Biochemist: Which surface of the target does this minibinder cover? The target is the flagellar transcriptional regulator FlhD from Nitrosomonas eutropha.

Target sequence: MGTNQILDEIREVNLSYLLLAQQMLREDRVAAMYRLGIDEDIADILIKLTNSQLLKMAGSNMLLCRFRFDDSLIAEILTSHKQDRALTQSHAAILMAGQPAEKIS

Starting binder, 91 residues: GPDEEMKAELLELASDIVETLDANNAVYNEQEKEASEEELKKIQEKKSNIKIVKRVAKKVAALVKANPSALKLAASLLKKIVGLVEVLKPN

Modelled complex:
Amino acid sequence: MGTNQILDEIREVNLSYLLLAQQMLREDRVAAMYRLGIDEDIADILIKLTNSQLLKMAGSNMLLCRFRFDDSLIAEILTSHKQDRALTQSHAAILMAGQPAEKIS
Amino acid sequence: GPDEEMKAELLELASDIVETLDANNAVYNEQEKEASEEELKKIQEKKSNIKIVKRVAKKVAALVKANPSALKLAASLLKKIVGLVEVLKPN
């Protein structure tokens, strides 16, 4: 497998990503921004790309998408045990129960 | 039923896209024979884009075959791919 084949794979991923991103943004912008991990500025750029710009951008020799899961919360979920989840849920219940009674009455 | 008809239509569209891209590539192959150095670079860029768009079209066709719940998405993607094919037409 040569270097040109790897670059072709990168370009294919980029094109597929851009086409999907545009479709998602047109169907439900807010959901798309959440799922793609992008802000409004990037969303505006992606949705306005012409077909020629799409092909040029997809032809980059670098992946356009980046691994987004460097959030410590996601890493915690992946390493959590059953007891850790139960304790977390218990802490949430304690916080909710701590609301002052005077708000209720 | 309606889903089976849509599946057949999308597979036909994907096939038409691939055939059009192959025909366009063949025209570019002929243009290369008389191209200047500057024209050759532009032709090679078009042929590279044809190859990648064709691979993506084939992946969407595979999605159509494998996943009946994805037919609406596949239709939208193939419509976008038709637009890309237009940019890649020989002059």
């Amino acid at each position: 497998m040569g270097t040109n084949q790897i670059l072709d794979e990168i370009r294919e991923v980029n094109l597929s990503y851009l086409l999907l991103a545009q479709q998602m943004l047109r169907e439900d912008r807010v959901a798309a921004m959440y799922r793609l991990g992008i802000d409004e500025d990037i969303a505006d750029i992606l949705i306005k790309l012409t077909n020629s710009q799409l092909l040029k951008m997809a032809g980059s020799n670098m992946l356009l998408c980046r691994f987004r899961f460097d959030d410590s919360l996601i890493a915690e979920i992946l390493t959590s045990h059953k007891q850790d989840r139960a304790l977390t849920q218990s802490h949430a219940a304690i916080l909710m129960a701590g609301q002052p009674a005077e708000k209720i009455s | 039923g309606p889903d089976e008809e849509m599946k057949a239509e999308l597979l036909e569209l994907a096939s038409d896209i691939v055939e059009t891209l192959d025909a366009n590539n063949a025209v570019y192959n002929e243009q290369e024979k008389e191209a200047s150095e500057e024209e050759l670079k532009k032709i090679q860029e078009k042929k590279s884009n044809i190859k990648i768009v064709k691979r993506v079209a084939k992946k969407v066709a595979a999605l159509v075959k494998a996943n009946p719940s994805a037919l609406k998405l596949a239709a939208s993607l193939l419509k976008k791919i038709v637009g890309l094919v237009e940019v890649l037409k020989p002059n």

Structural biologist: It covers a helical surface where FlhD's L15, L19 and L55 form a hydrophobic patch. Binder helix 2 runs past the target's charged D8, R11 and E12, while helix 3 reaches its polar Q22, Q23 and N51. All the structures and outcomes here are computed rather than measured.

Biochemist: Each step modifies the template, the best design so far. What happens with V87S?

Structural biologist: Binder V87 rests against the target's N51, S52 and L55. Serine is strongly disfavored by the calculation. No reliable binding pose emerges, which suggests that a small polar group cannot replace valine's nonpolar contact.

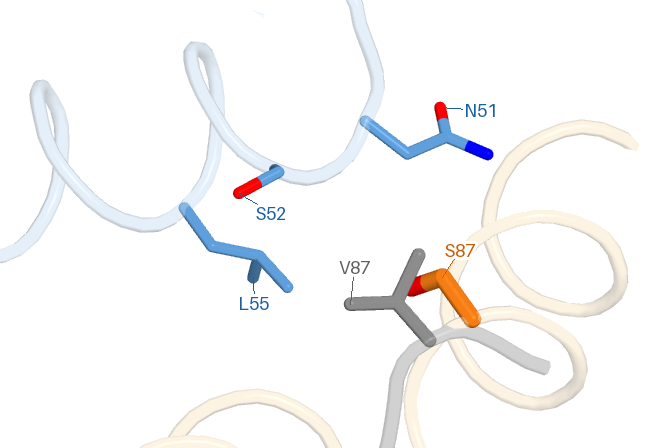
V87S beside target N51, S52 and L55, with the old side chain gray, the new one orange and target residues blue. Dashes in these pictures mark polar contacts in a single prediction; the text counts only contacts that most of the models share.

Biochemist: What about L84F?

Structural biologist: Binder L84 nestles among target L15, L19, N51, L54 and L55. The calculation disfavors phenylalanine. The ring reaches the same residues, but other contacts go, including the hydrogen bond from the binder's G83 backbone to target N51. Its bulk may displace the surrounding helices.

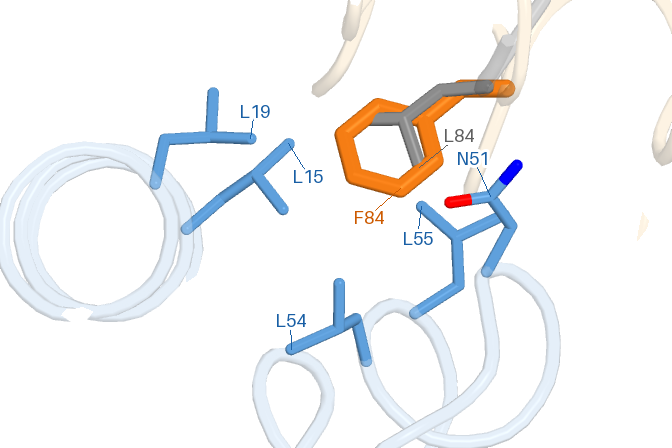
L84F among target L15, L19, N51, L54 and L55.

Biochemist: And K51Y+I52W+R55S, on helix 2?

Structural biologist: Binder K51 forms a salt bridge with target D8, and R55 with target E9 and E12, while I52 lies against target D8, R11, E12 and L15. This combination is heavily disfavored. The binder cannot be placed with confidence. Lost charge pairing and an oversized tryptophan are both plausible causes.

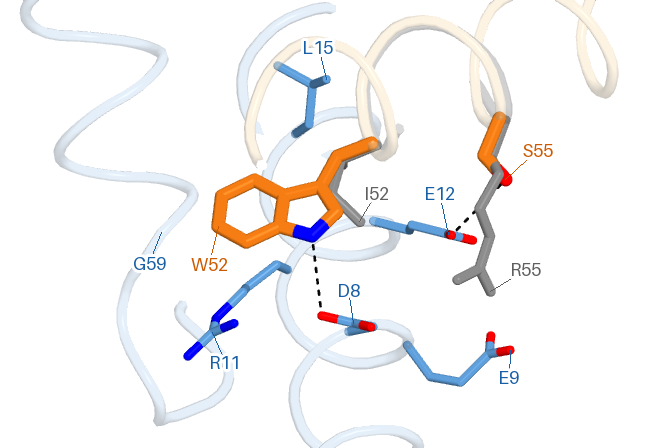
I52W and R55S near target D8, E9, R11, E12 and L15.

Biochemist: How does N49H fare?

Structural biologist: Binder N49, on helix 2, only grazes target L55. Histidine is disfavored by the calculation. It packs against L55 and hydrogen-bonds to its backbone, and binder E45 gains a salt bridge to target K56. However, binder I52 loses contact with target D8 and E12, which may outweigh the gains.

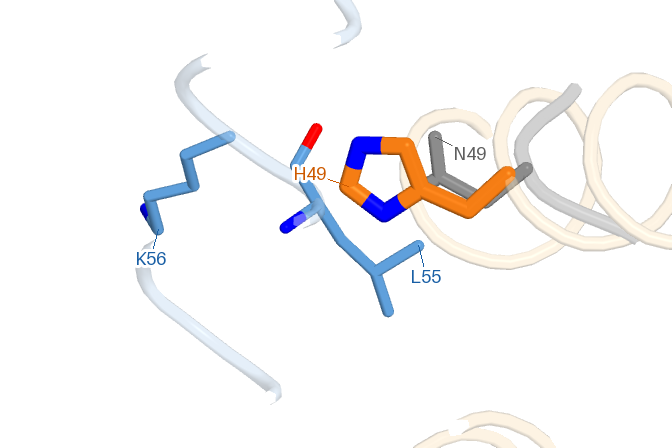
N49H beside target L55 and K56.

Biochemist: What does V53I do?

Structural biologist: Binder V53 touches target L15 from helix 2. The calculation disfavors this substitution. Isoleucine meets target L55 instead, and binder L84 loses target L54, so the extra methyl group may disturb the packing nearby.

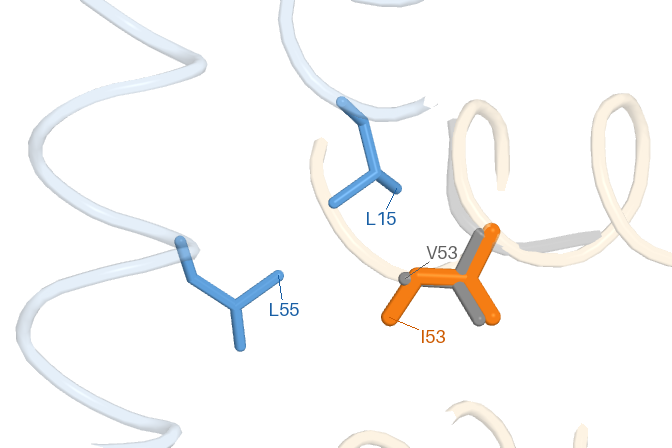
V53I with target L15 and L55.

Biochemist: And K80Q, on helix 3?

Structural biologist: Binder K80 lies against target L19, Q22 and Q23 and hydrogen-bonds to Q22, with its charge near target R26. Glutamine is favored by the calculation and enters the template. It keeps the L19 contact and the bond to Q22, probably while relieving repulsion from R26.

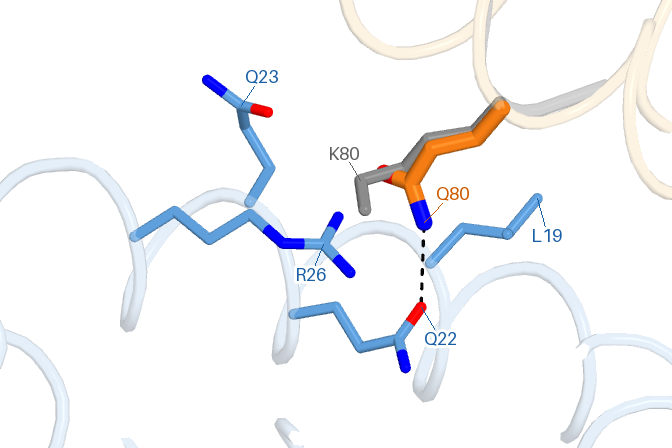
K80Q with target L19, Q22, Q23 and R26.

Biochemist: What comes of V53L+V56Y+L84Y?

Structural biologist: In this template, binder V53 just brushes target L15 and L55, V56 leans on target L15, and L84 sits in the leucine patch. The calculation strongly disfavors the trio, and it yields no dependable pose. Every side chain grows, so crowding seems likely, though no single substitution can be blamed.

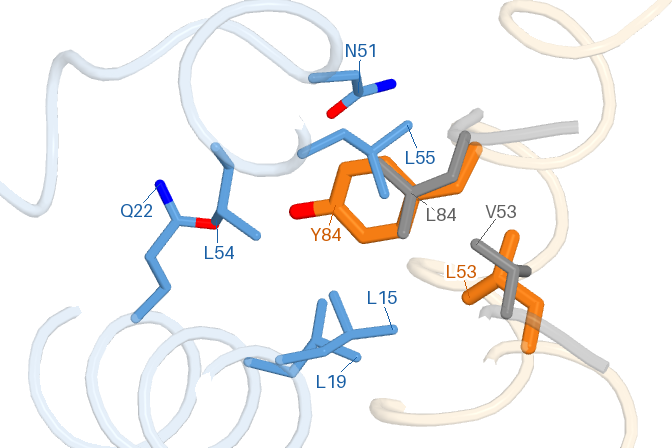
L84Y and V53L near target L15, L19, N51, L54 and L55.

Biochemist: How about S76L+I81M+L84M?

Structural biologist: On helix 3, S76 hydrogen-bonds to target Q23, I81 touches target L19, and L84 occupies the leucine patch. The set is neither favored nor disfavored, so the template stays. Both methionines preserve the old packing, perhaps because they are flexible. Binder Q80 gains hydrogen bonds to target R26 and N51, which may offset those lost at binder positions 76 and 83.

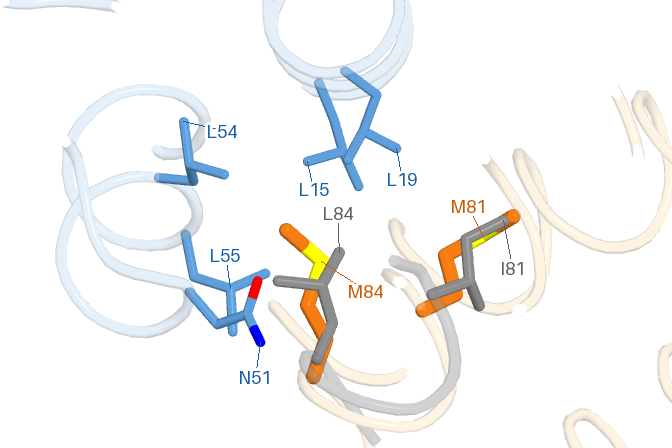
L84M and I81M with target L15, L19, N51, L54 and L55.

Biochemist: What happens with S48L?

Structural biologist: Binder S48, on helix 2, scarcely reaches target R11. Leucine is slightly favored by the calculation and is carried forward. It settles against R11, plausibly using the hydrocarbon part of the arginine as a packing surface.

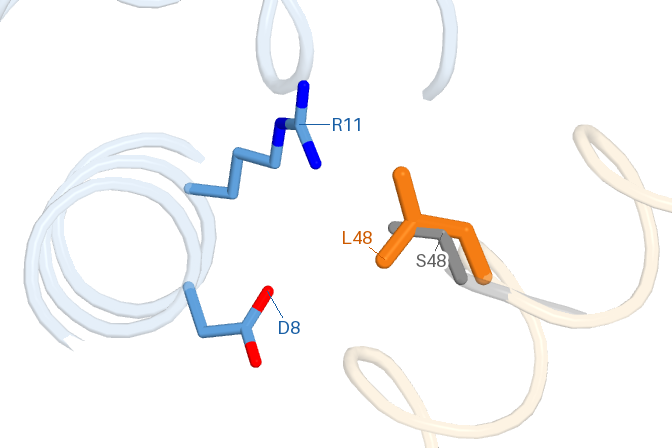
S48L beside target D8 and R11.

Biochemist: And the step L48E+N49M+V87H?

Structural biologist: Binder L48 contacts target R11, N49 now rests on target L55, and V87 covers target N51, S52 and L55. Together the substitutions are disfavored. Methionine keeps the L55 contact, but glutamate lies near the target's negative D8 and histidine loses N51. Either repulsion or poorer packing could account for the result.

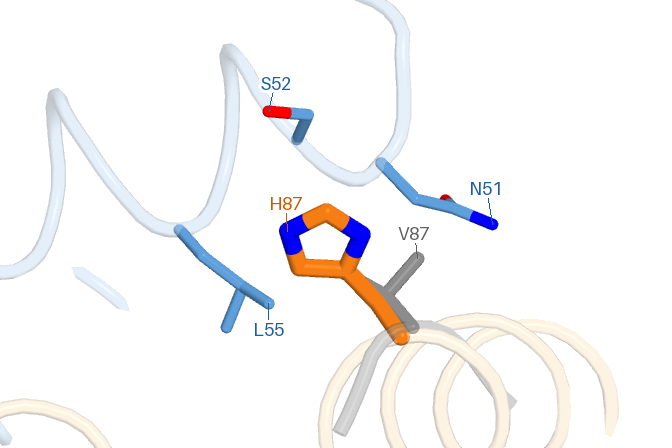
V87H with target N51, S52 and L55.

Biochemist: What does V56Q+K59N+L84N give?

Structural biologist: Binder V56 touches target L15, K59 pairs with target E12, and L84 contacts target L15, L19, N51 and L55. The calculation disfavors this by a wide margin, leaving no trustworthy pose. Presumably the amides give up too much hydrophobic contact and charge pairing at once.

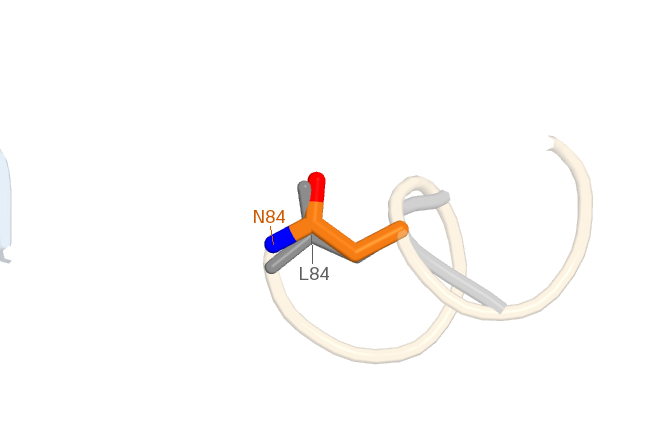
L84N, with the old binder laid onto the new pose.

Biochemist: How does G83N turn out?

Structural biologist: The backbone of binder G83 hydrogen-bonds to target N51. Asparagine is disfavored by the calculation. It makes only glancing contact with N51, and binder L84 loses target L15. Having no side chain here may let helix 3 approach more closely.

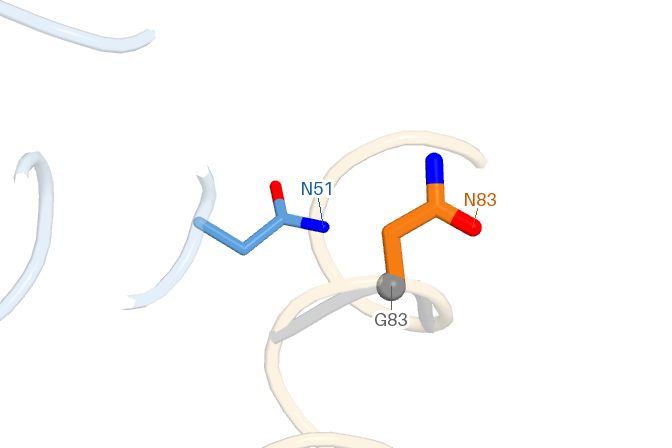
G83N beside target N51.

Biochemist: What about Q80K?

Structural biologist: Binder Q80 currently touches target L19 and hydrogen-bonds to target Q22 and R26. The calculation disfavors the return to lysine. It contacts target L19 and Q23 but loses those bonds and puts a positive charge beside R26 again, consistent with repulsion.

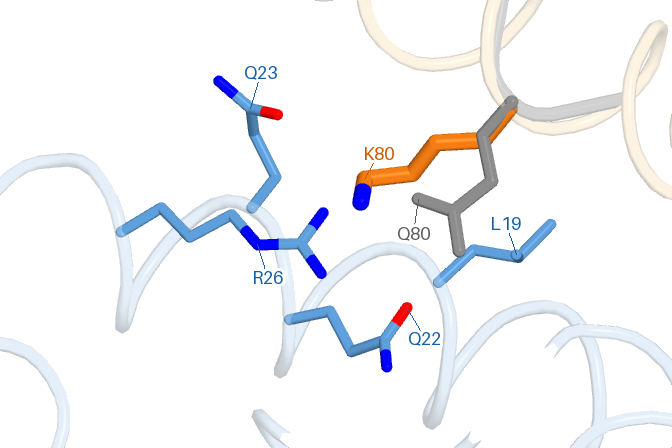
Q80K with target L19, Q22, Q23 and R26, the old binder laid onto the new pose.

Biochemist: And Q80N?

Structural biologist: The same glutamine is replaced, with its contacts to target L19, Q22 and R26. Asparagine is disfavored too. It hydrogen-bonds to target Q23 and R26 but leaves L19 and Q22, and binder V87 loses target S52. Being uncharged is apparently not enough, and the shorter amide may pull the helix into a less suitable position.

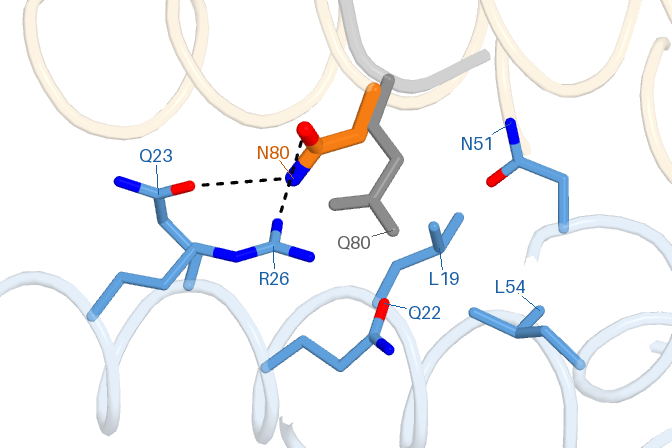
Q80N near target L19, Q22, Q23 and R26.

Biochemist: How does L48E+I52D+V56N fare?

Structural biologist: Binder L48 rests on target R11, I52 on target D8, R11, E12 and L15, and V56 on target L15. This step is disfavored by the calculation. Both acids form salt bridges with R11, and the asparagine hydrogen-bonds to target S16. Yet the glutamate sits near D8, position 52 loses much of its packing, and binder V87 leaves target S52 and L55. The new polar bonds seem not to repay those costs.

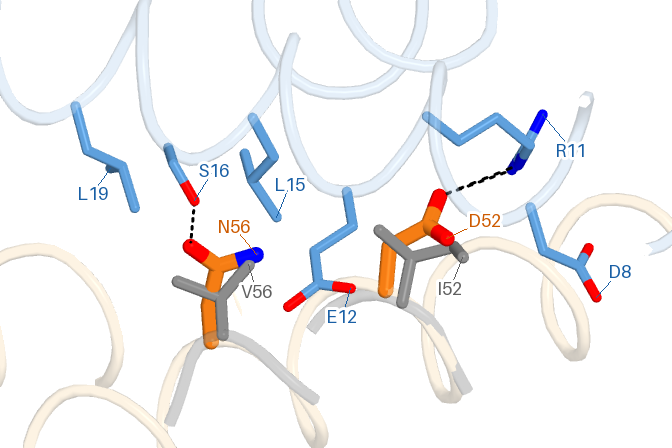
I52D and V56N near target D8, R11, E12, L15 and S16.

Biochemist: What about E5A+P68K+Q80K?

Structural biologist: Binder E5, on helix 1, and P68, in a loop, have no persistent target contact, while Q80 meets target L19, Q22 and R26. The calculation disfavors the combination. The new residues at 5 and 68 also lack steady contacts. Binder K80 hydrogen-bonds to target Q22 and N51 but lies near R26, and it is the likely cause, since Q80K alone is disfavored.

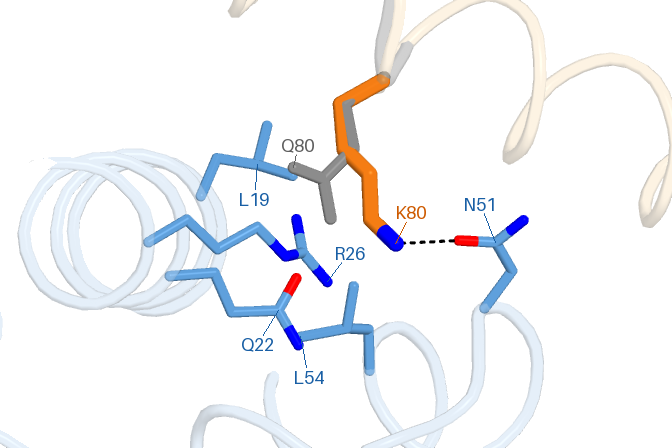
Q80K near target L19, Q22, R26 and N51.

Biochemist: And D16R+N49M+Q80A?

Structural biologist: Binder D16, on helix 1, has no lasting target contact, N49 touches target L55, and Q80 engages target L19, Q22 and R26. This set is favored by the calculation and becomes the template. Methionine reaches target A58 and G59, alanine only skims L19, and arginine finds no steady partner. The new packing may help while position 80 stays uncharged, but the individual contributions cannot be separated.

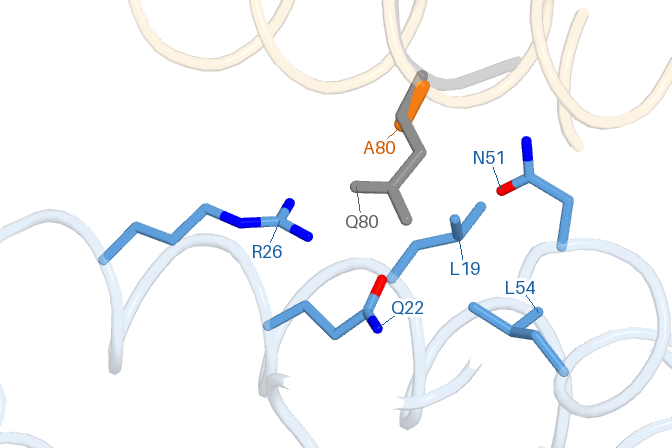
Q80A near target L19, Q22, R26 and N51.

Biochemist: What does L73E do?

Structural biologist: Binder L73, on helix 3, lightly brushes target L20 and Q23. Glutamate is disfavored by the calculation. It hardly contacts Q23, while binder R55 loses its salt bridge to target E12 and binder I81 loses target L19. The local contacts do not explain those wider changes.

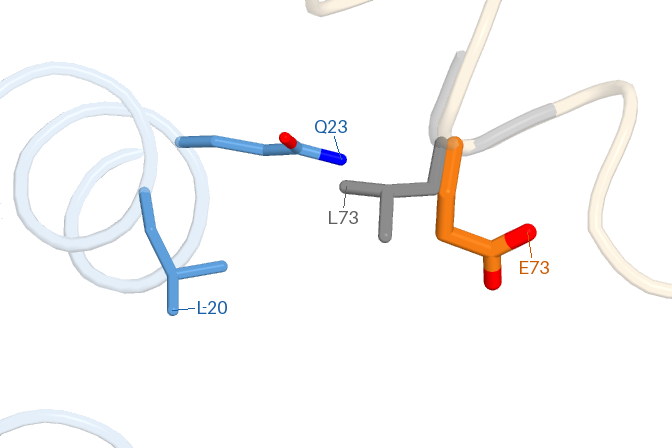
L73E beside target L20 and Q23.

Biochemist: Which design comes out best overall?

Structural biologist: The one carrying D16R+S48L+N49M+K80A. It is strongly favored by the calculation over the start, and its interface is predicted with confidence.

Final binder: GPDEEMKAELLELASRIVETLDANNAVYNEQEKEASEEELKKIQEKKLMIKIVKRVAKKVAALVKANPSALKLAASLLKAIVGLVEVLKPN

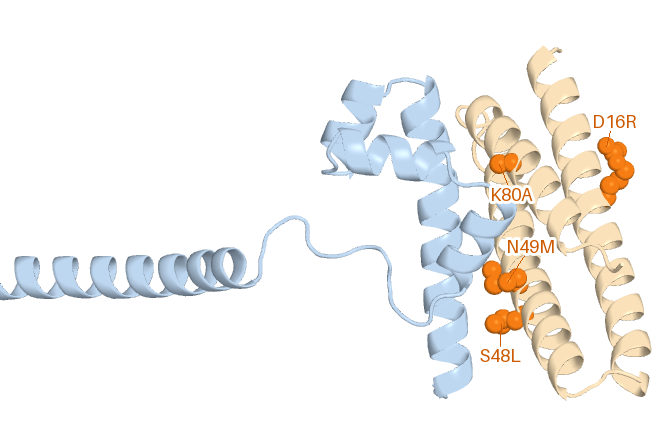
The final complex, with the target pale blue, the binder pale orange and side chains that differ from the start as orange spheres.

Biochemist: So what does this target want from a binder?

Structural biologist: The predictions favor moderately sized aliphatic side chains over the target's L15, L19 and L55. Binder L84 is central, supported by I52, V53, V56, L77, I81, V87 and L88. Methionine at 84 is tolerated in combination, whereas phenylalanine there, isoleucine at 53 and serine at 87 are each disfavored.

Around that patch, they favor keeping binder K51, R55 and K59 positive opposite target D8 and E12, and glycine at 83 beside target N51. Leucine at 48 adds a little against target R11. Methionine at 49, reaching target A58 and G59, belongs to the best combination, though its own effect is unknown. Binder position 80 does better with glutamine than with lysine or asparagine, and accepts alanine in that same combination.

The predictions argue against a positive charge beside target R26, an acid near target D8, and bulky or polar replacements over the leucines. Extra hydrogen bonds and salt bridges generally do not improve the modelled interface when they come at the cost of that packing.